Substitutions in an antibody Fv against a Pleosporales GATA-type domain-containing protein

The target was a GATA-type domain-containing protein from Pleosporales, possibly a single domain of it: MASESHQHSKEPSNPNASESPFKVTMQYDPQGEWTLHRLESATSFGCGQCNKQKKAKLVATRHGQWDDLCCNGCYGLLLSKGK

The starting antibody Fv, with its heavy (H:) and light (L:) chains each numbered sequentially, was: VH: EVQLVESGGGLVQPGGSLRLSCAASEFSISIYHMSWVRQAPGKGLEWVSVINNNSLIYYADSVKGRFTISRDNSKNTLYLQMNSLRAEDTGVYYCARRDLYYFAYWGQGTLVTVSS VL: DIQMTQSPSSLSASVGDRVTITCQASQDIYKLVNWYQQKPGKAPKLLIFDASNLHTGVPSRFSASGSGTDFTFTISSLQPEDIATYYCHQSFSTLRTFGQGTRLEIK

This is the structural model for those sequences.
């Protein structure tokens, strides 16, 4: 069950942290450098990891950076490699 | 082979304008982050601008407000419109394709000289 | 902007020498550092990505390590064809920045 994530204090400053260009309905708990977001509706976007166009409700950002998006499939792969 | 070919460099007076082009082959520029990186004579590399795979655009502070990056996906060509040119804009301008988080492919560069 | 301070600015070494170049970031950038080689008159070429991974076709004498703010690039046995300028590059921020470069010459 998805829940609203808690903001962690003491995170390093990120000069590229940005506001989402999409309407986010849920933010999952951060996993390392990555945060998965659920969007209001299926949205077209390019994945910076695989360089493929996606249409989906799930998208991940790295260090709060909405200028470089990651699809759910690549997000899952990154998490599995981190374990 | 993936190729990037820059053109449009030349000699221009301060305050002048130039438009650089980067023709890409063997891949679609629309699905990659595409950047301009420049190098002043005898100096290091300086990132200038990016248009990302979602058409978001960012500039280095040194060129913001003066340079405009764009692309024409039907011609598979990246552009850099350079206005209000200054002597410090002199250098070789490279077009680069980003794979993951690094610049995997570079053109040969085009020389821009800004001089009275 | 994230500053990348590269050392040394230049160095001279003999064929067969071990060469070490360092790069320091002005903030934690995790492992998001790449290393490029630029030979005179040529475009830069990627050697190492994400702090330590050799790009395809790069000779094994090249290596690098580091995380956080301190990064090291090494040529284990310098070859004549390694004459070049080497650059570190942070890829944490969209506003990419390079180190100022290290010019490597053969004695």

All structures and outcomes here came from computational prediction, and real binding may differ.

The first mutant carried L:Tyr30Ile in CDR-L1, where the tyrosine rested against the target's Glu33 and His63. It ranked far lower than the starting design, which remained the working design. No reliable binding pose emerged, suggesting that a short, branched side chain could not replace the ring's broad surface.

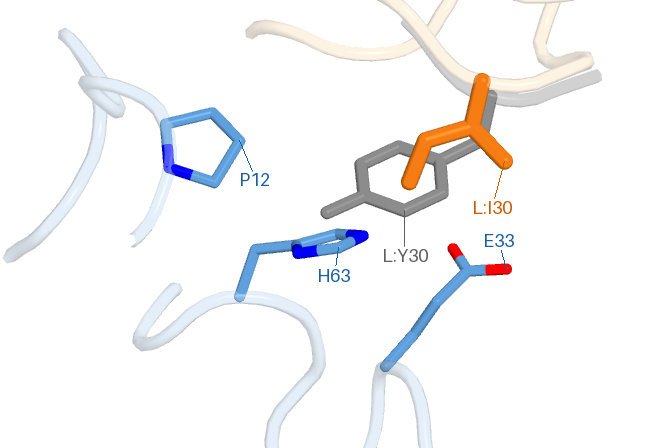
L:Tyr30Ile is overlaid on the earlier pose near Pro12, Glu33 and His63, with the old side chain gray, the new one orange and target residues blue. In every panel, a dashed line is a polar contact in that particular model; only those that persist from model to model count as bonds in the text.

L:Leu32Asp, in the same loop, replaced a leucine that lay against the target's Arg62. The modelled interaction got stronger, and this became the working design. The pose adjusted and the aspartate formed a salt bridge with Arg62. Pairing with that positive charge probably outweighed repulsion from the target's nearby Glu33.

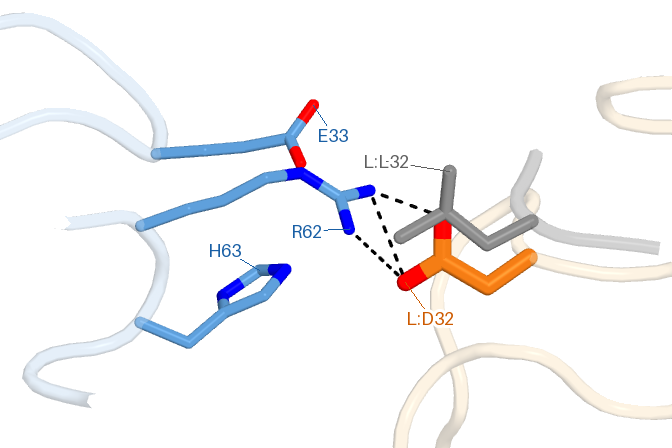
L:Leu32Asp is shown with the target's Glu33, Arg62 and His63.

In CDR-H2, H:Asn54Lys replaced an asparagine that touched the target's Phe45 and hydrogen-bonded to the Gly46 backbone. The predicted effect was strongly negative, and the substitution was dropped. The complex could not be modelled with confidence; a long, charged side chain may fit poorly so close to the target's strand.

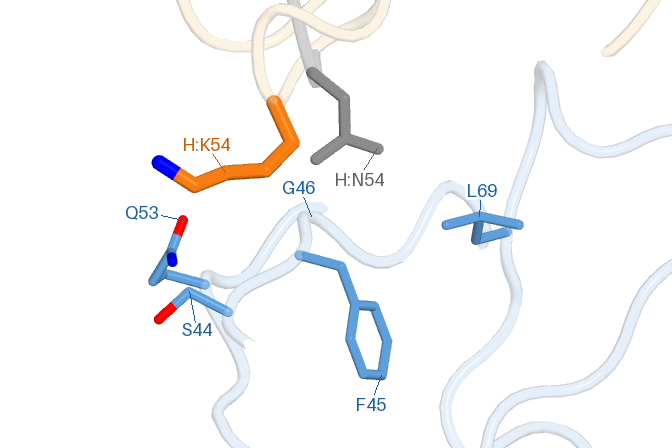
H:Asn54Lys is shown with the target's Phe45, Gly46 and Leu69.

H:Asn54Ser put a smaller polar residue at that same contact with Phe45 and Gly46. This mutant ranked lower, so the asparagine stayed. Serine preserved both interactions, but the pose moved: H:Leu56 left the target's Asp67 for Pro21, and hydrogen bonds appeared to its Asp68 and Gln53. These contacts did not clearly explain the decline.

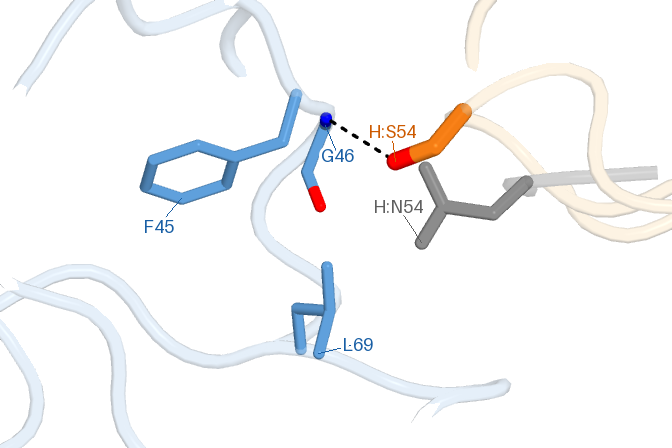
H:Asn54Ser is shown with the target's Phe45, Gly46 and Leu69.

Next door, H:Asn53Thr changed an asparagine that sat against the target's Gly46 and hydrogen-bonded to the backbone of Gly46 and Cys47. The modelled interface deteriorated sharply, and the working design stood. Threonine held on to Gly46 but lost Cys47, while H:Leu56 again moved from Asp67 to Pro21. It was perhaps too short to reach further along the strand.

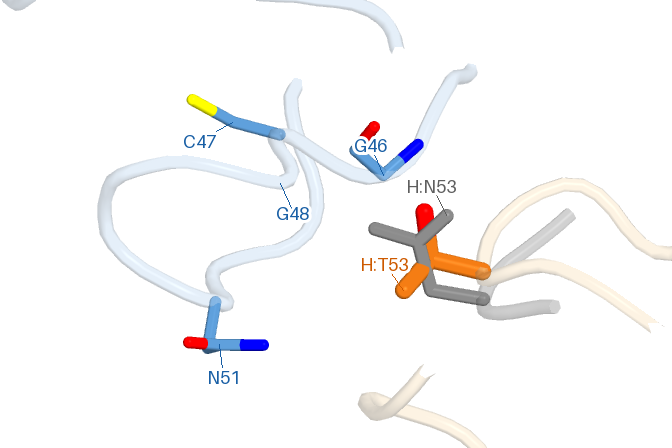
H:Asn53Thr is shown with the target's Gly46, Cys47 and Asn51.

H:Asn54Tyr placed an aromatic ring where the asparagine met the target's Phe45 and Gly46. The mutant was predicted to bind more weakly and was set aside. Tyrosine nestled against the target's Phe22, Phe45 and Leu69 and hydrogen-bonded to the Trp66 backbone, but gave up the Gly46 bond. In the altered pose H:Tyr32 also lost Asn51 and H:Asn53 lost Cys47. Accommodating the ring apparently cost more along the strand than the new contacts returned.

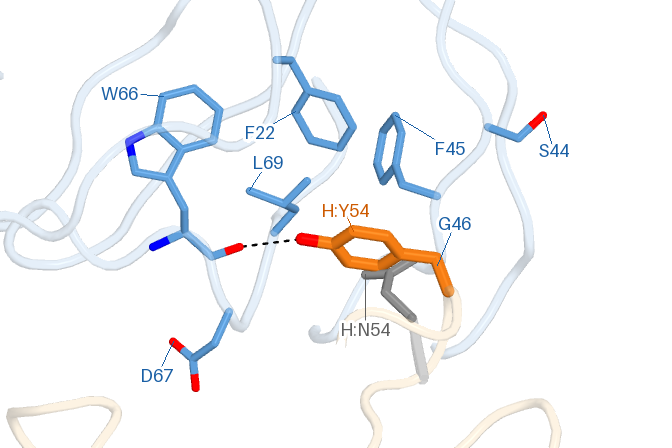
H:Asn54Tyr is shown with the target's Phe22, Phe45, Gly46, Trp66 and Leu69.

H:Asn53Asp swapped the amide bonded to the target's Gly46 and Cys47 backbone for a carboxylate of similar shape. It ranked far lower and was not kept. The prediction gave no dependable pose. Aspartate's side chain cannot donate hydrogen bonds, and burying its charge near backbone carbonyls would probably be costly.

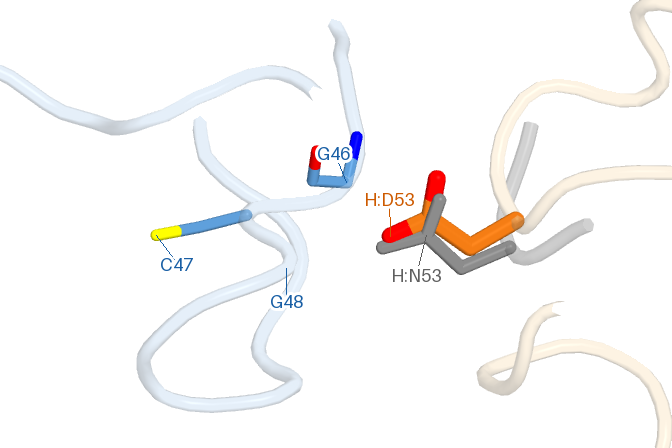
H:Asn53Asp is shown with the target's Gly46, Cys47 and Gly48.

H:Asn53Ile made the same position nonpolar, removing the amide that bonded to Gly46 and Cys47. The modelled interface improved, and the mutant became the working design. Isoleucine lay across the target's Gly46, Cys47 and Asn51. As the pose shifted, H:Tyr101 gained packing on the target's Trp34 and Gln49, and the L:Ser91 backbone bonded to Arg62. Covering this patch with a nonpolar surface seemed to be worth more than the hydrogen bonds.

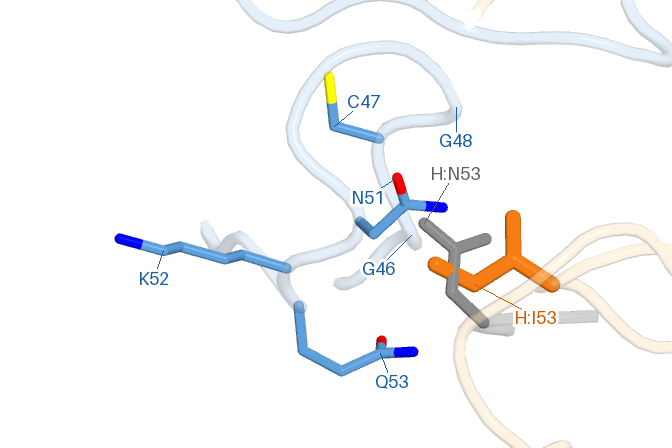
H:Asn53Ile is shown with the target's Gly46, Cys47 and Asn51.

H:Asn52His altered the CDR-H2 residue that hydrogen-bonded to the backbone of the target's Asp67. The modelled interaction got much weaker, so the asparagine was retained. Histidine leaned on Asp67 without making the bond, H:Ile53 lost Cys47 and Asn51, and H:Tyr101 lost its packing on Gln49. The bulkier ring probably pushed the loop out of position.

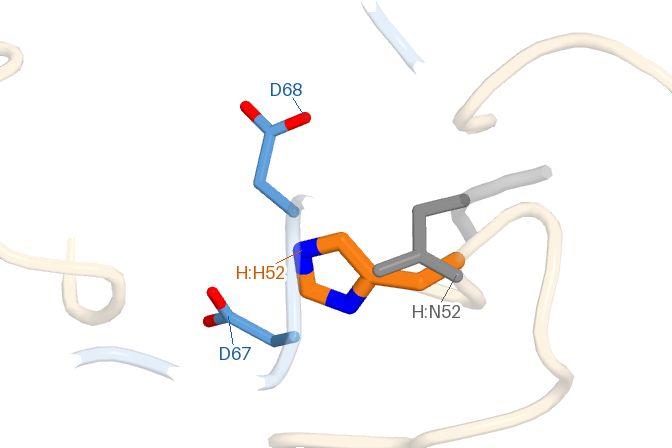
H:Asn52His is shown with the target's Asp67 and Asp68.

In CDR-H3, H:Tyr101Arg replaced a tyrosine that touched the target's Trp34, Gln49 and Arg62 and hydrogen-bonded to Gln49. The predicted effect was positive, and the substitution joined the working design. Of those partners the arginine kept only Arg62, despite their like charges. Elsewhere H:His33 gained packing on the target's Asp68 and H:Tyr58 on Ala17, while other contacts lapsed, including that of H:Ile53 with Cys47. Arginines can stack, and nearby acidic residues may have offset the repulsion, but the contacts alone did not explain the gain.

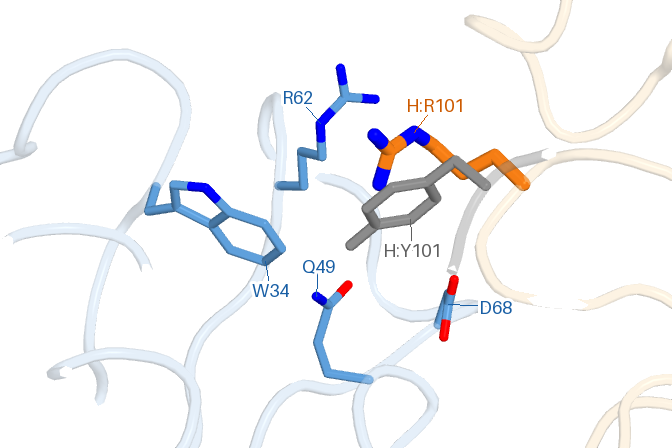
H:Tyr101Arg is shown with the target's Trp34, Gln49, Arg62 and Asp68.

H:Ile53Asn restored the original residue where isoleucine now covered the target's Gly46 and Asn51. It ranked lower, and isoleucine stayed. The asparagine touched Gly46 and bonded to its backbone but did not contact Asn51, supporting the idea that packing across this patch mattered more than a hydrogen bond.

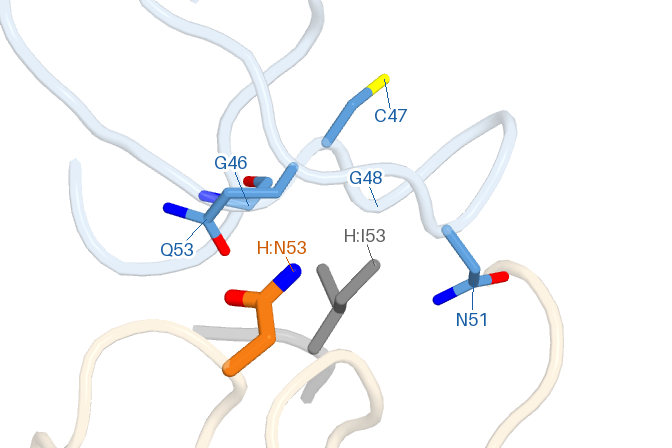
H:Ile53Asn is shown with the target's Gly46, Cys47 and Asn51.

H:Arg101Asn shortened and neutralized the side chain lying against the target's Arg62. This mutant was predicted to bind more weakly, leaving the working design unchanged. Asparagine only grazed the target's Gln49, Arg62 and Asp68. The pose moved, gaining some contacts but losing those of H:Ile31 with Asn51, H:His33 packing with Asp68, and H:Tyr58 with Pro15. Reaching Arg62 appeared to count for more than relieving the repulsion.

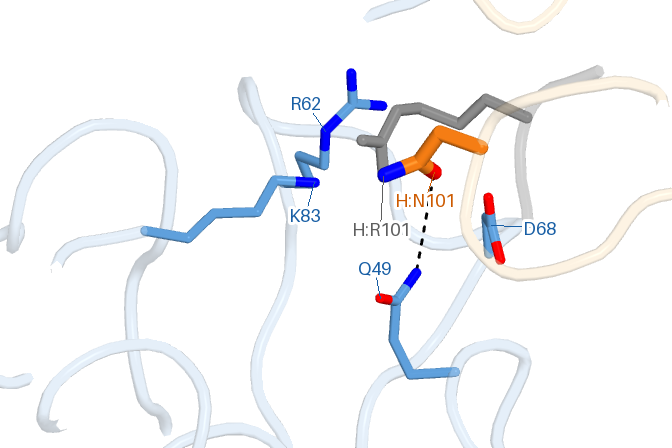
H:Arg101Asn is shown with the target's Gln49, Arg62 and Asp68.

L:Asp32Glu added a methylene to the residue salt-bridged to the target's Arg62. The modelled interface deteriorated greatly, and the aspartate was kept. The salt bridge survived, but the glutamate lay near the target's Glu33, the pose shifted, and H:Tyr58 lost Pro15 and Ala17. Aspartate had also been near Glu33 when introduced, so the extra length was a likelier cause than charge alone.

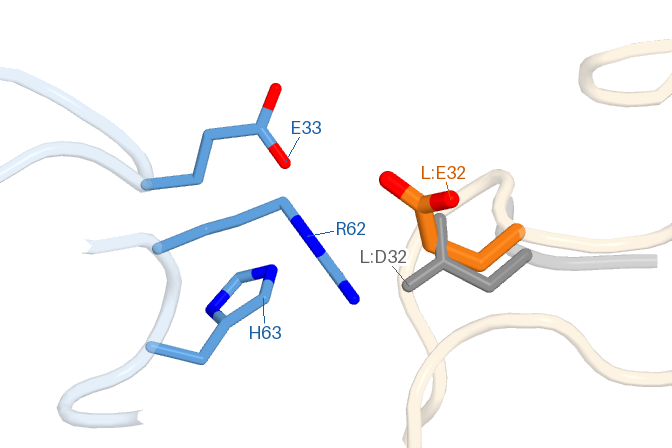
L:Asp32Glu is shown with the target's Glu33, Arg62 and His63.

In CDR-L3, L:Leu95Gly removed a side chain that only brushed the target's Asn14. The predicted effect was negative, and the mutant was not taken forward. Glycine made no lasting contact with the target. New contacts formed with its Asn16, but L:Thr94 lost its packing on Asp67 and H:Tyr58 left Pro15 and Ala17. The leucine may have served mainly to hold these neighbours in place.

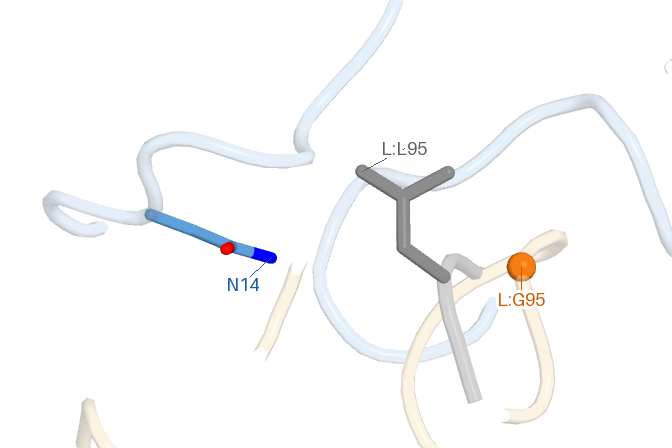
L:Leu95Gly is shown with the target's Asn14.

L:Phe92Asn, also in CDR-L3, replaced a ring that rested on the target's His63. The modelled interaction got weaker, and the phenylalanine remained. Asparagine hydrogen-bonded to the target's Asn16 and, through its backbone, to Gln65, while L:Asp32 bonded to His63. These polar contacts apparently did not make up for losing the ring's packing and, once again, the hold of H:Tyr58 on Pro15 and Ala17.

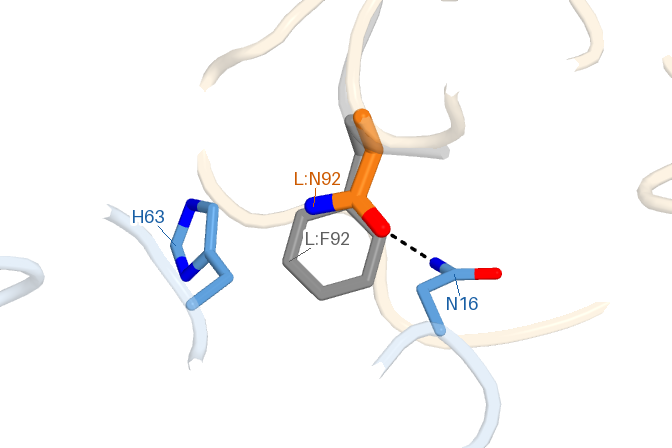
L:Phe92Asn is shown with the target's Asn16 and His63.

The best design combined L:Leu32Asp, H:Asn53Ile and H:Tyr101Arg. It ranked far higher than the start and had a confidently predicted interface. Its sequence was: VH: EVQLVESGGGLVQPGGSLRLSCAASEFSISIYHMSWVRQAPGKGLEWVSVININSLIYYADSVKGRFTISRDNSKNTLYLQMNSLRAEDTGVYYCARRDLRYFAYWGQGTLVTVSS VL: DIQMTQSPSSLSASVGDRVTITCQASQDIYKDVNWYQQKPGKAPKLLIFDASNLHTGVPSRFSASGSGTDFTFTISSLQPEDIATYYCHQSFSTLRTFGQGTRLEIK

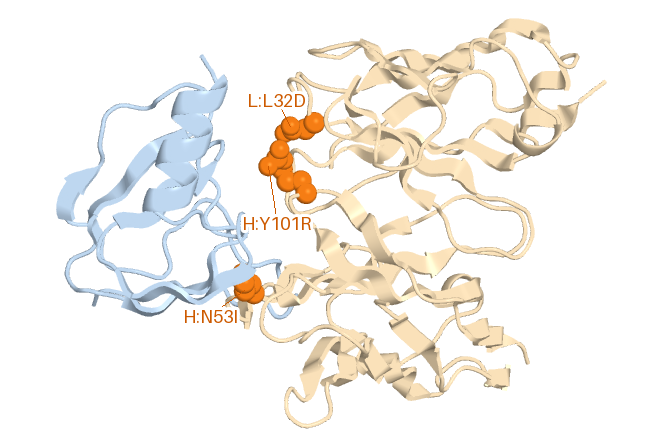
The whole final complex is shown with the target pale blue, the binder pale orange and the side chains that differ from the start as orange spheres.

Around the target's Arg62 and His63, the predictions favored a short acidic side chain at L:32, aromatic rings at L:30 and L:92, and a long side chain at H:101, where arginine outranked tyrosine and asparagine. Along the target's Phe45, Gly46 and Asn51, they favored nonpolar isoleucine at H:53, flanked by asparagines at H:52 and H:54 that bonded to the backbone of Asp67 and Gly46. The target's acidic Asp67 and Asp68 were also held by H:Arg98, H:His33, H:Tyr58 and L:Thr94, none of which was varied.

The predictions disfavored charge at H:53 or H:54, threonine at H:53, serine or tyrosine at H:54, histidine at H:52, a longer acid at L:32 and glycine at L:95. Several lower-ranked mutants also lost the packing of H:Tyr58 on the target's Pro15 and Ala17, so the favored binder was one that fitted each local site while keeping such distant contacts intact.